How can a small protein grip a surface that is both charged and oily? The target, a chemoreceptor zinc-binding domain-containing protein from Pseudomonadota, offers a mostly helical site where arginines lie among nonpolar side chains. A binder must cover that surface while compensating any polar groups it strips of water.

Target sequence: MVHTHTAHDPVLDHSRRMTKEEALRQVRLAKSSHIRWRAYVQAMVAGLKIEEKRAPIHHKECDFGHWFYNDGFRAFGHWQIYQDVEYSHELLHAVYQLVFNACGNGEQARAAALAEQLVGISHSLLEAIALLEEEMQASSQELF

Starting minibinder, 63 residues: MKKYSEEEILDLSEEDYDEFLDWLLEEVEVNGVTLEEIAEDWGISPKYVSVLKVIFDEAKHVR

All structures and binding changes here are computed, not measured in a laboratory. Each design changes the binder and is compared with the parent sequence, meaning the best so far. Changes carry forward only when a design becomes the new parent.

## Design 1

Can you tell if changing tyrosine 48 to histidine and glutamate 58 to phenylalanine compromises binding?

Prediction: Yes, severely.

In the parent's fourth helix, Tyr48 rests against target Ala46 and Leu48, while Glu58 forms a salt bridge with target Arg38 and hydrogen bonds with Ser122 and His123. Phenylalanine cannot supply those bonds, but the variant has no reliable modelled position.

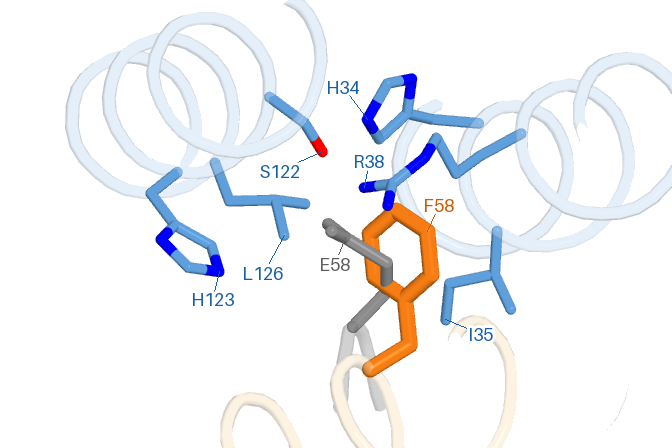
Glutamate 58 to phenylalanine, old side chain gray and new orange, with target Arg38, Ser122 and His123 in blue. Here and below, any dashes link polar atoms that lie close in one sampled model; a bond that most other predictions lack is treated as absent in the text.

## Design 2

Does changing serine 50 to tyrosine and glutamate 58 to tryptophan reduce affinity?

Prediction: Yes, it seems to decrease.

Bulky rings replace both the acid and a serine that hydrogen-bonds to target Gln42. Where they settle is uncertain.

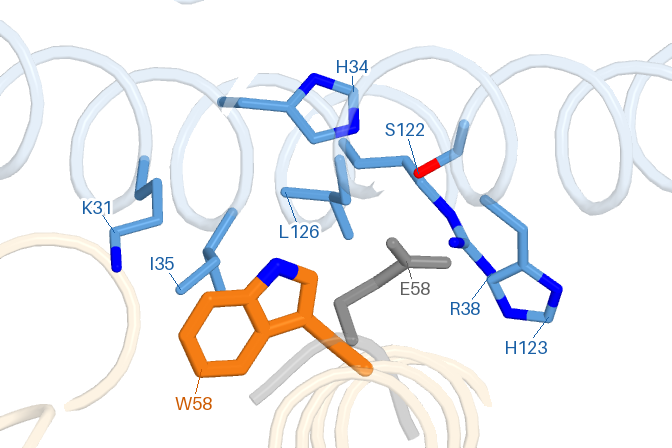
Glutamate 58 to tryptophan, with target Ile35, Arg38 and His123.

## Design 3

Is binding lost with leucine 10 to threonine and leucine 12 to tyrosine?

Prediction: Yes, it declines steeply.

The binder's first helix lays Leu10 against target Ala39 and Tyr40, and its loop residue Leu12 makes a backbone hydrogen bond with target Arg36. Threonine may cover less surface, though the new contacts are unresolved.

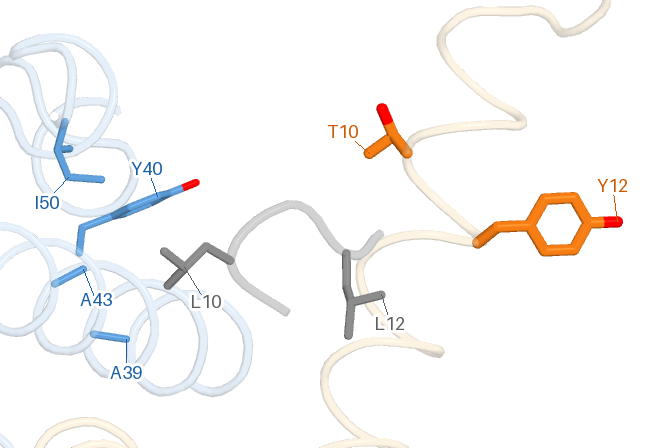
Leucine 10 to threonine and leucine 12 to tyrosine, overlaid on the parent's pose, with target Ala39 and Tyr40.

## Design 4

Does changing glutamate 6 to arginine and tyrosine 17 to aspartate enhance affinity over the parent sequence?

Prediction: No, it is greatly diminished.

Binder Glu6 only grazes target Leu48, whereas Tyr17, in the binder's second helix, lies against target Arg36. Losing that ring may matter, but no dependable complex emerges.

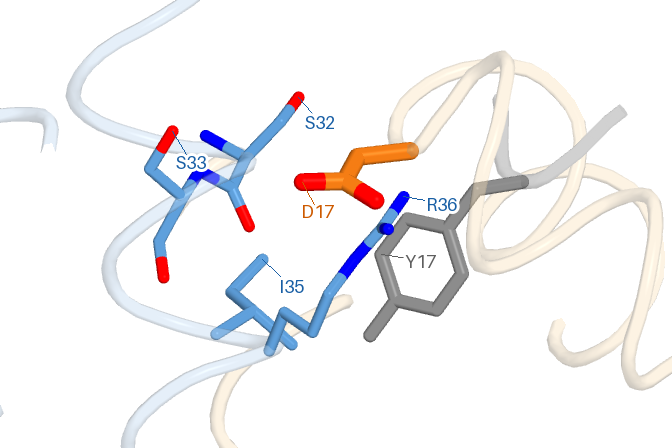
Tyrosine 17 to aspartate, overlaid on the parent's pose, with target Ser32 and Arg36.

## Design 5

Tighter or looser binding after leucine 10 to tyrosine and histidine 61 to phenylalanine?

Prediction: Much tighter.

Binder Tyr10 keeps the backbone bond with target Tyr40 and trades contact with Ala39 for Arg54. Binder Phe61 reaches beyond target His123 to Leu126 and Glu127. Either ring may improve surface coverage. This becomes the parent sequence.

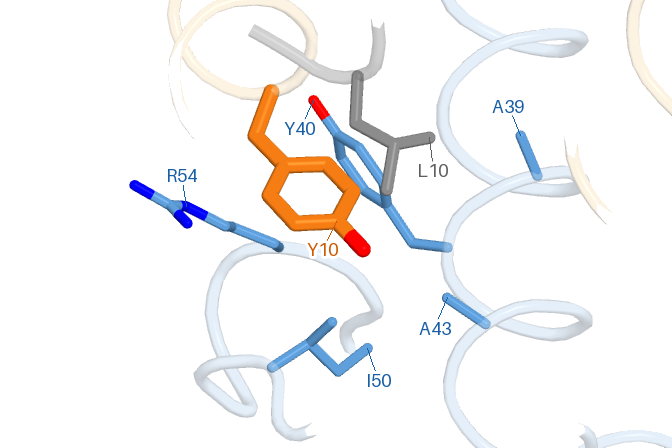
Leucine 10 to tyrosine, with target Tyr40 and Arg54.

## Design 6

Do glutamate 14 to aspartate and glutamate 58 to leucine compromise binding?

Prediction: Yes, it weakens.

Binder position 14, previously peripheral, gains a salt bridge with target Arg36. Binder Leu58 still touches target Ile35 and Arg38 but loses the hydrogen bonds to Ser122 and His123, suggesting that packing alone is insufficient there.

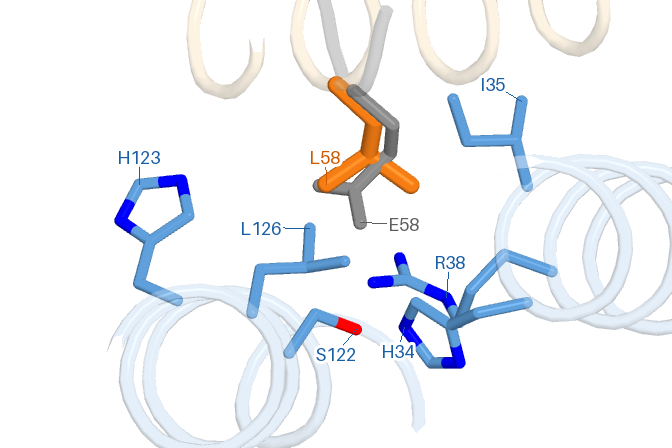
Glutamate 58 to leucine, with target Ile35, Arg38 and His123.

## Design 7

Do tyrosine 10 to tryptophan and tyrosine 17 to glutamate reduce affinity?

Prediction: Yes, it seems to fall sharply.

Binder Trp10 adds contact with target Ala39 and Ala43, and binder Glu17 replaces packing with polar bonds to target Ser32 and Arg36. Meanwhile, binder Asp18 loses its salt bridges with target Arg25 and Arg28, which may help outweigh those gains.

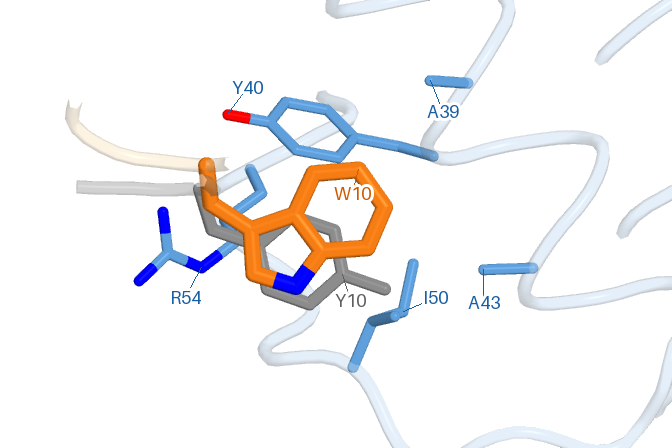
Tyrosine 10 to tryptophan, with target Ala39, Tyr40 and Ala43.

## Design 8

Is binding lost with aspartate 11 to glutamate and isoleucine 55 to methionine?

Prediction: No, it improves.

Either acid at binder position 11 merely brushes target Arg36. In the fourth helix, binder Met55 keeps contact with target Ala39 and adds Tyr40, plausibly through its longer, flexible chain. Both changes enter the parent sequence.

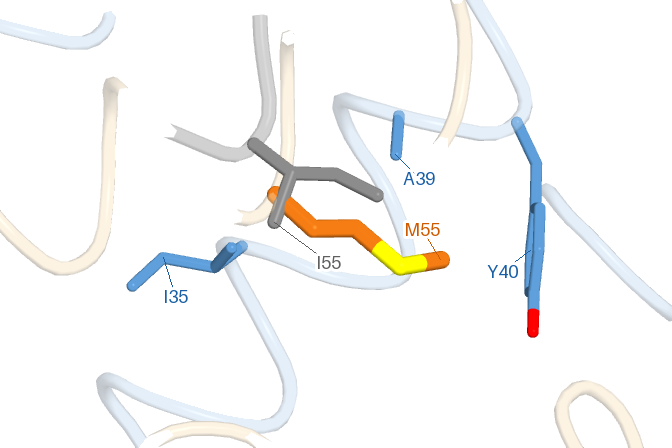
Isoleucine 55 to methionine, with target Ala39 and Tyr40.

## Design 9

Does the variant with leucine 21 to phenylalanine and valine 54 to alanine show enhanced affinity?

Prediction: No, far lower.

Binder Leu21 meets target Ser32 and Ile35, while binder Val54 meets target Arg38, Ala39 and Gln42. Enlarging one and shrinking the other could spoil a close fit, although the resulting arrangement is unclear.

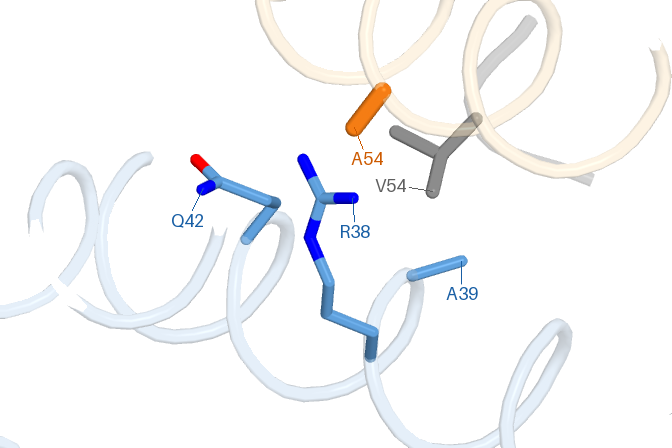
Valine 54 to alanine, with target Arg38, Ala39 and Gln42.

## Design 10

Tighter or looser after aspartate 18 to serine and glutamate 58 to arginine?

Prediction: Much looser.

These acids pair with target Arg28 and Arg38, respectively. Removing both and adding a positive charge probably disfavors this basic surface, and the binder cannot be placed reliably.

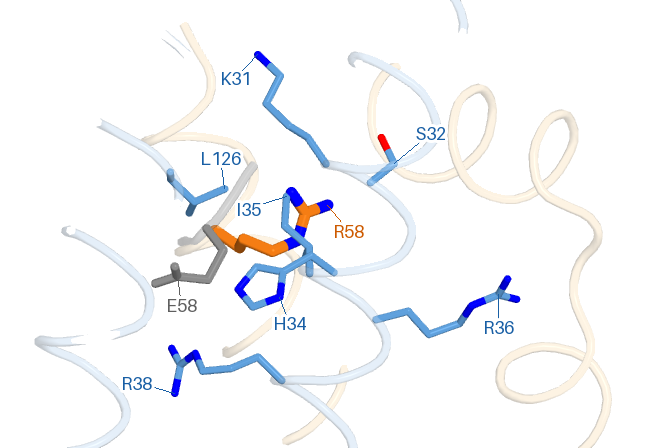
Glutamate 58 to arginine, overlaid on the parent's pose, with target Ile35 and Arg38.

## Design 11

Can you tell if tyrosine 17 to lysine and phenylalanine 61 to histidine compromise binding?

Prediction: They do, badly.

Lysine puts positive charge where a ring lay against target Arg36, and histidine may surrender contact with target Leu126 and Glu127. No trustworthy structure confirms either explanation.

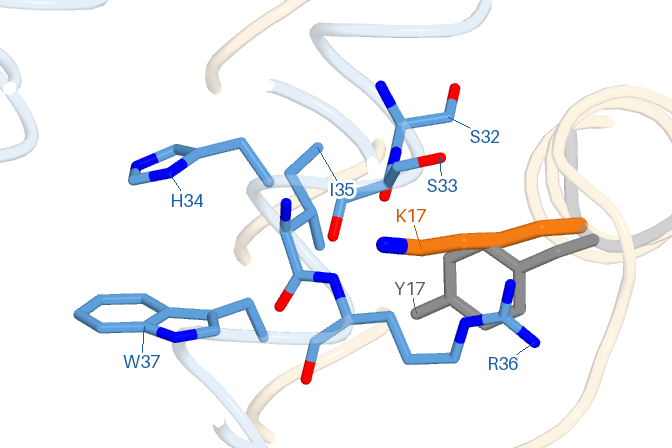
Tyrosine 17 to lysine, overlaid on the parent's pose, with target Ser32 and Arg36.

## Design 12

Do glutamate 14 to histidine and glutamate 58 to arginine reduce affinity?

Prediction: Yes, it seems to plunge.

Removing binder Glu14 might ease repulsion from target Asp63, but arginine cannot replace the salt bridge with target Arg38. The new geometry remains uncertain.

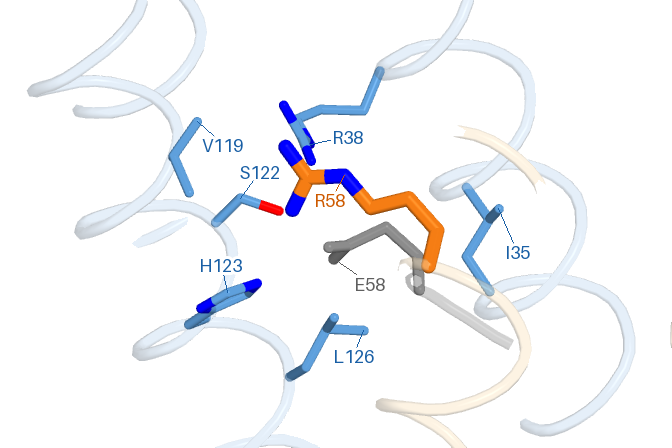
Glutamate 58 to arginine, overlaid on the parent's pose, with target Arg38 and His123.

## Design 13

Is binding lost with tyrosine 10 to glutamate and aspartate 18 to tyrosine?

Prediction: No, it is roughly preserved.

Binder Glu10 retains backbone bonds with target Arg36 and Tyr40 but leaves Arg54. Binder Tyr18 exchanges the salt bridge with target Arg28 for a hydrogen bond to its backbone, perhaps compensating. The parent sequence stays.

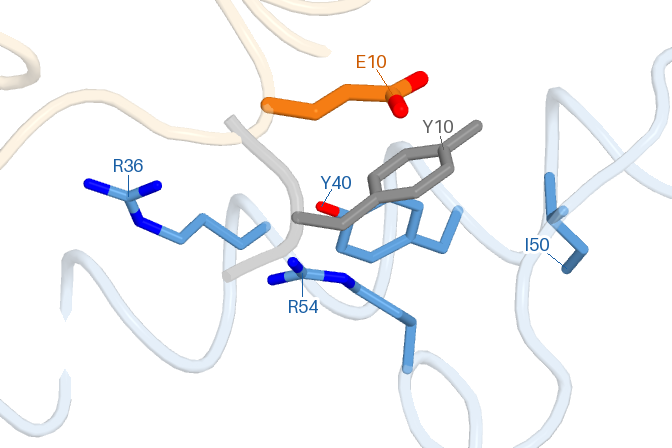
Tyrosine 10 to glutamate, with target Arg36, Tyr40 and Arg54.

## Design 14

Do lysine 47 to tyrosine and glutamate 58 to tryptophan enhance affinity over the parent?

Prediction: No, it is much diminished.

Binder Lys47 leans on target Leu48 in the parent. Neither new ring can be located confidently, but target Arg38 again loses its acidic partner.

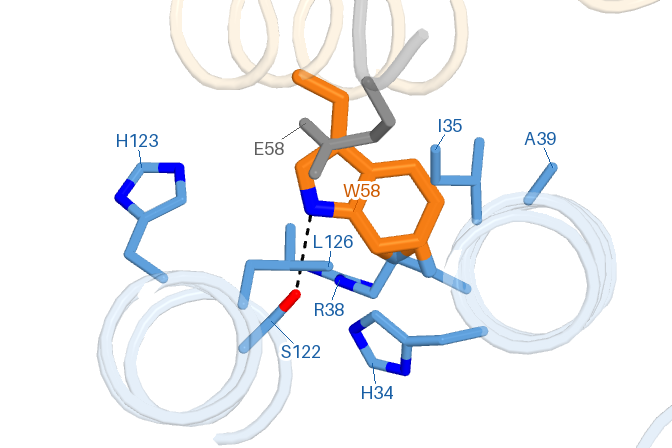
Glutamate 58 to tryptophan, with target Arg38 and His123.

## Design 15

Tighter or looser after glutamate 11 to methionine and glutamate 58 to glutamine?

Prediction: Far looser.

Binder Glu11 scarcely reaches target Arg36, and glutamine keeps glutamate's approximate shape without its charge. This points toward the salt bridge with target Arg38, though the changes are paired and the complex is poorly defined.

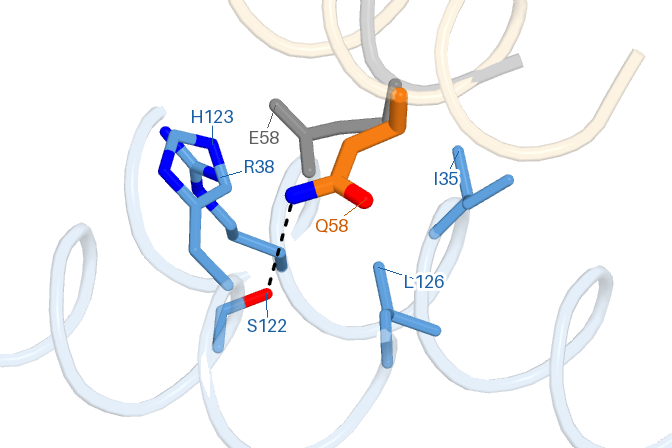
Glutamate 58 to glutamine, with target Arg38 and His123.

## Design 16

Do aspartate 18 to methionine and methionine 55 to tryptophan compromise binding?

Prediction: Yes, severely.

The acid facing target Arg28 disappears, but design 13 tolerates that. Tryptophan crowding target Ala39 and Tyr40 is another possibility, with no reliable structure to check it.

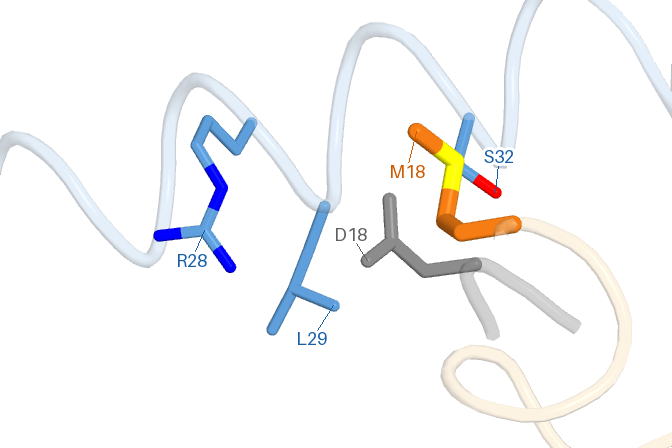
Aspartate 18 to methionine, with target Arg28, Leu29 and Ser32.

## Design 17

Do glutamate 15 to phenylalanine and glutamate 58 to glutamine reduce affinity?

Prediction: Yes, apparently by a wide margin.

The parent's acids pair with target Arg25 and Arg38. Neutralizing both likely weakens that attraction, though the variant's contacts are unknown.

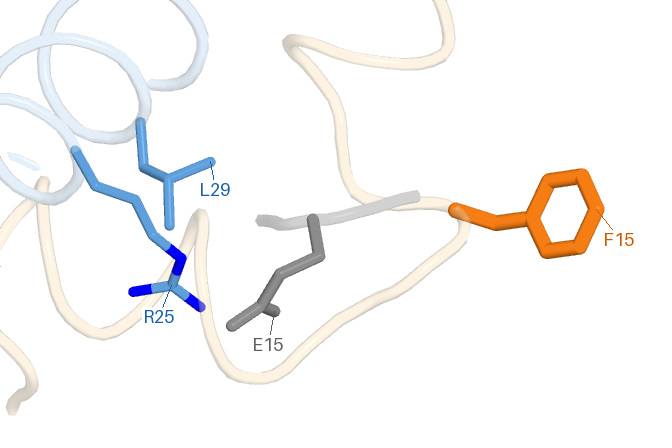
Glutamate 15 to phenylalanine, overlaid on the parent's pose, with target Arg25 and Leu29.

## Design 18

Is binding lost with tyrosine 4 to leucine and phenylalanine 61 to leucine?

Prediction: No, it strengthens.

Binder loop position 4 makes no lasting target contact either way, and binder Leu61 retains only target His123. Elsewhere, binder Glu6 gains bonds with target Tyr40 and Arg54, so the benefit may be indirect. This becomes the parent sequence.

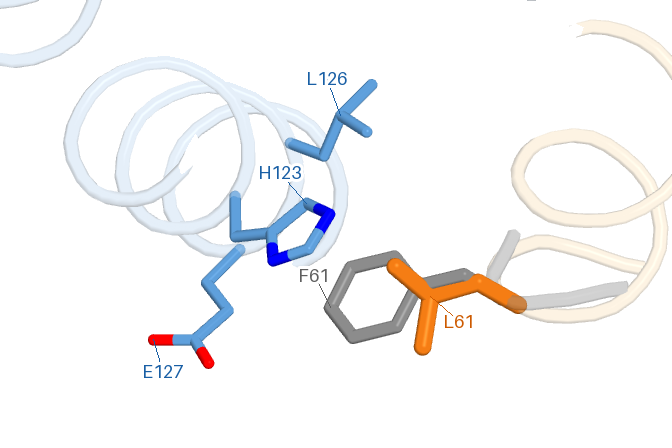
Phenylalanine 61 to leucine, with target His123, Leu126 and Glu127.

## Design 19

Does the variant with glutamate 7 to arginine and leucine 12 to histidine show enhanced affinity?

Prediction: No, greatly diminished.

Binder Glu7 pairs with target Arg54, so reversing its charge may cause repulsion. Histidine might also disturb the loop's backbone bond with target Arg36, but the binder's placement is uncertain.

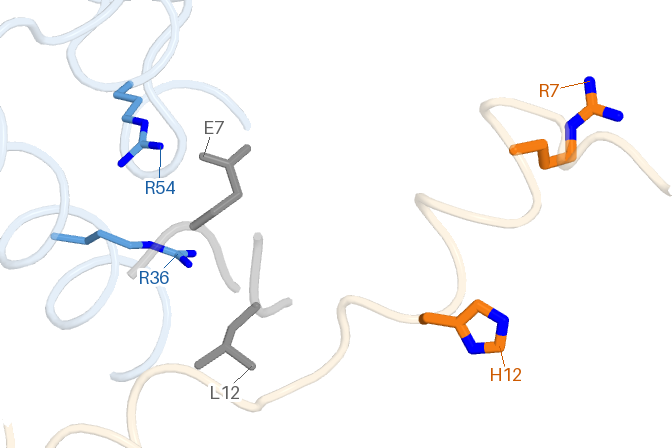
Glutamate 7 to arginine and leucine 12 to histidine, overlaid on the parent's pose, with target Arg36 and Arg54.

## What this target wants

Design 18 is the overall best, with much stronger predicted binding than the start and a confidently modelled interface. It carries Leu4, Tyr10, Glu11, Met55 and Leu61.

Final sequence: MKKLSEEEIYELSEEDYDEFLDWLLEEVEVNGVTLEEIAEDWGISPKYVSVLKVMFDEAKLVR

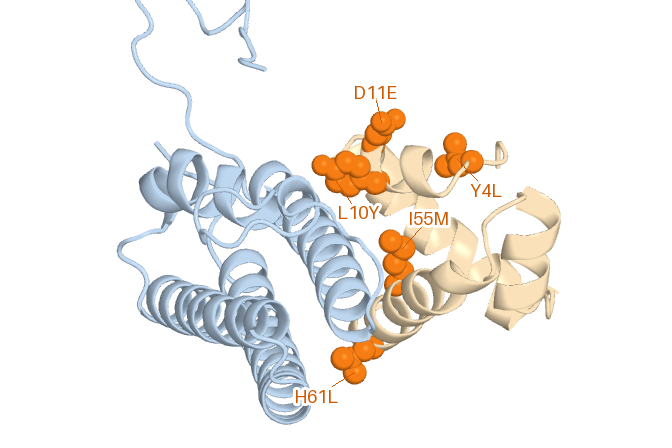
The final complex, target pale blue and binder pale orange, with side chains that differ from the start as orange spheres.

The predictions favor acids facing the target's arginines, especially binder Glu58 opposite target Arg38, since every design replacing it fares worse. Binder Glu6 and Glu7 pair with target Arg54, and binder Glu15 with target Arg25. Binder Asp18 appears more negotiable.

They also favor moderately sized nonpolar side chains at binder positions 21, 54 and 55, covering target Ile35, Ala39 and Tyr40, with leucine at binder position 61 and tyrosine at 17. Binder positions 10 and 12 supply backbone hydrogen bonds, and position 10 can accommodate tyrosine or glutamate.

The predictions discourage positive charges facing arginines, charged replacements for binder Tyr17, and large rings at binder positions 21, 55 and 58. Because every design pairs two changes, each single-position preference remains an inference.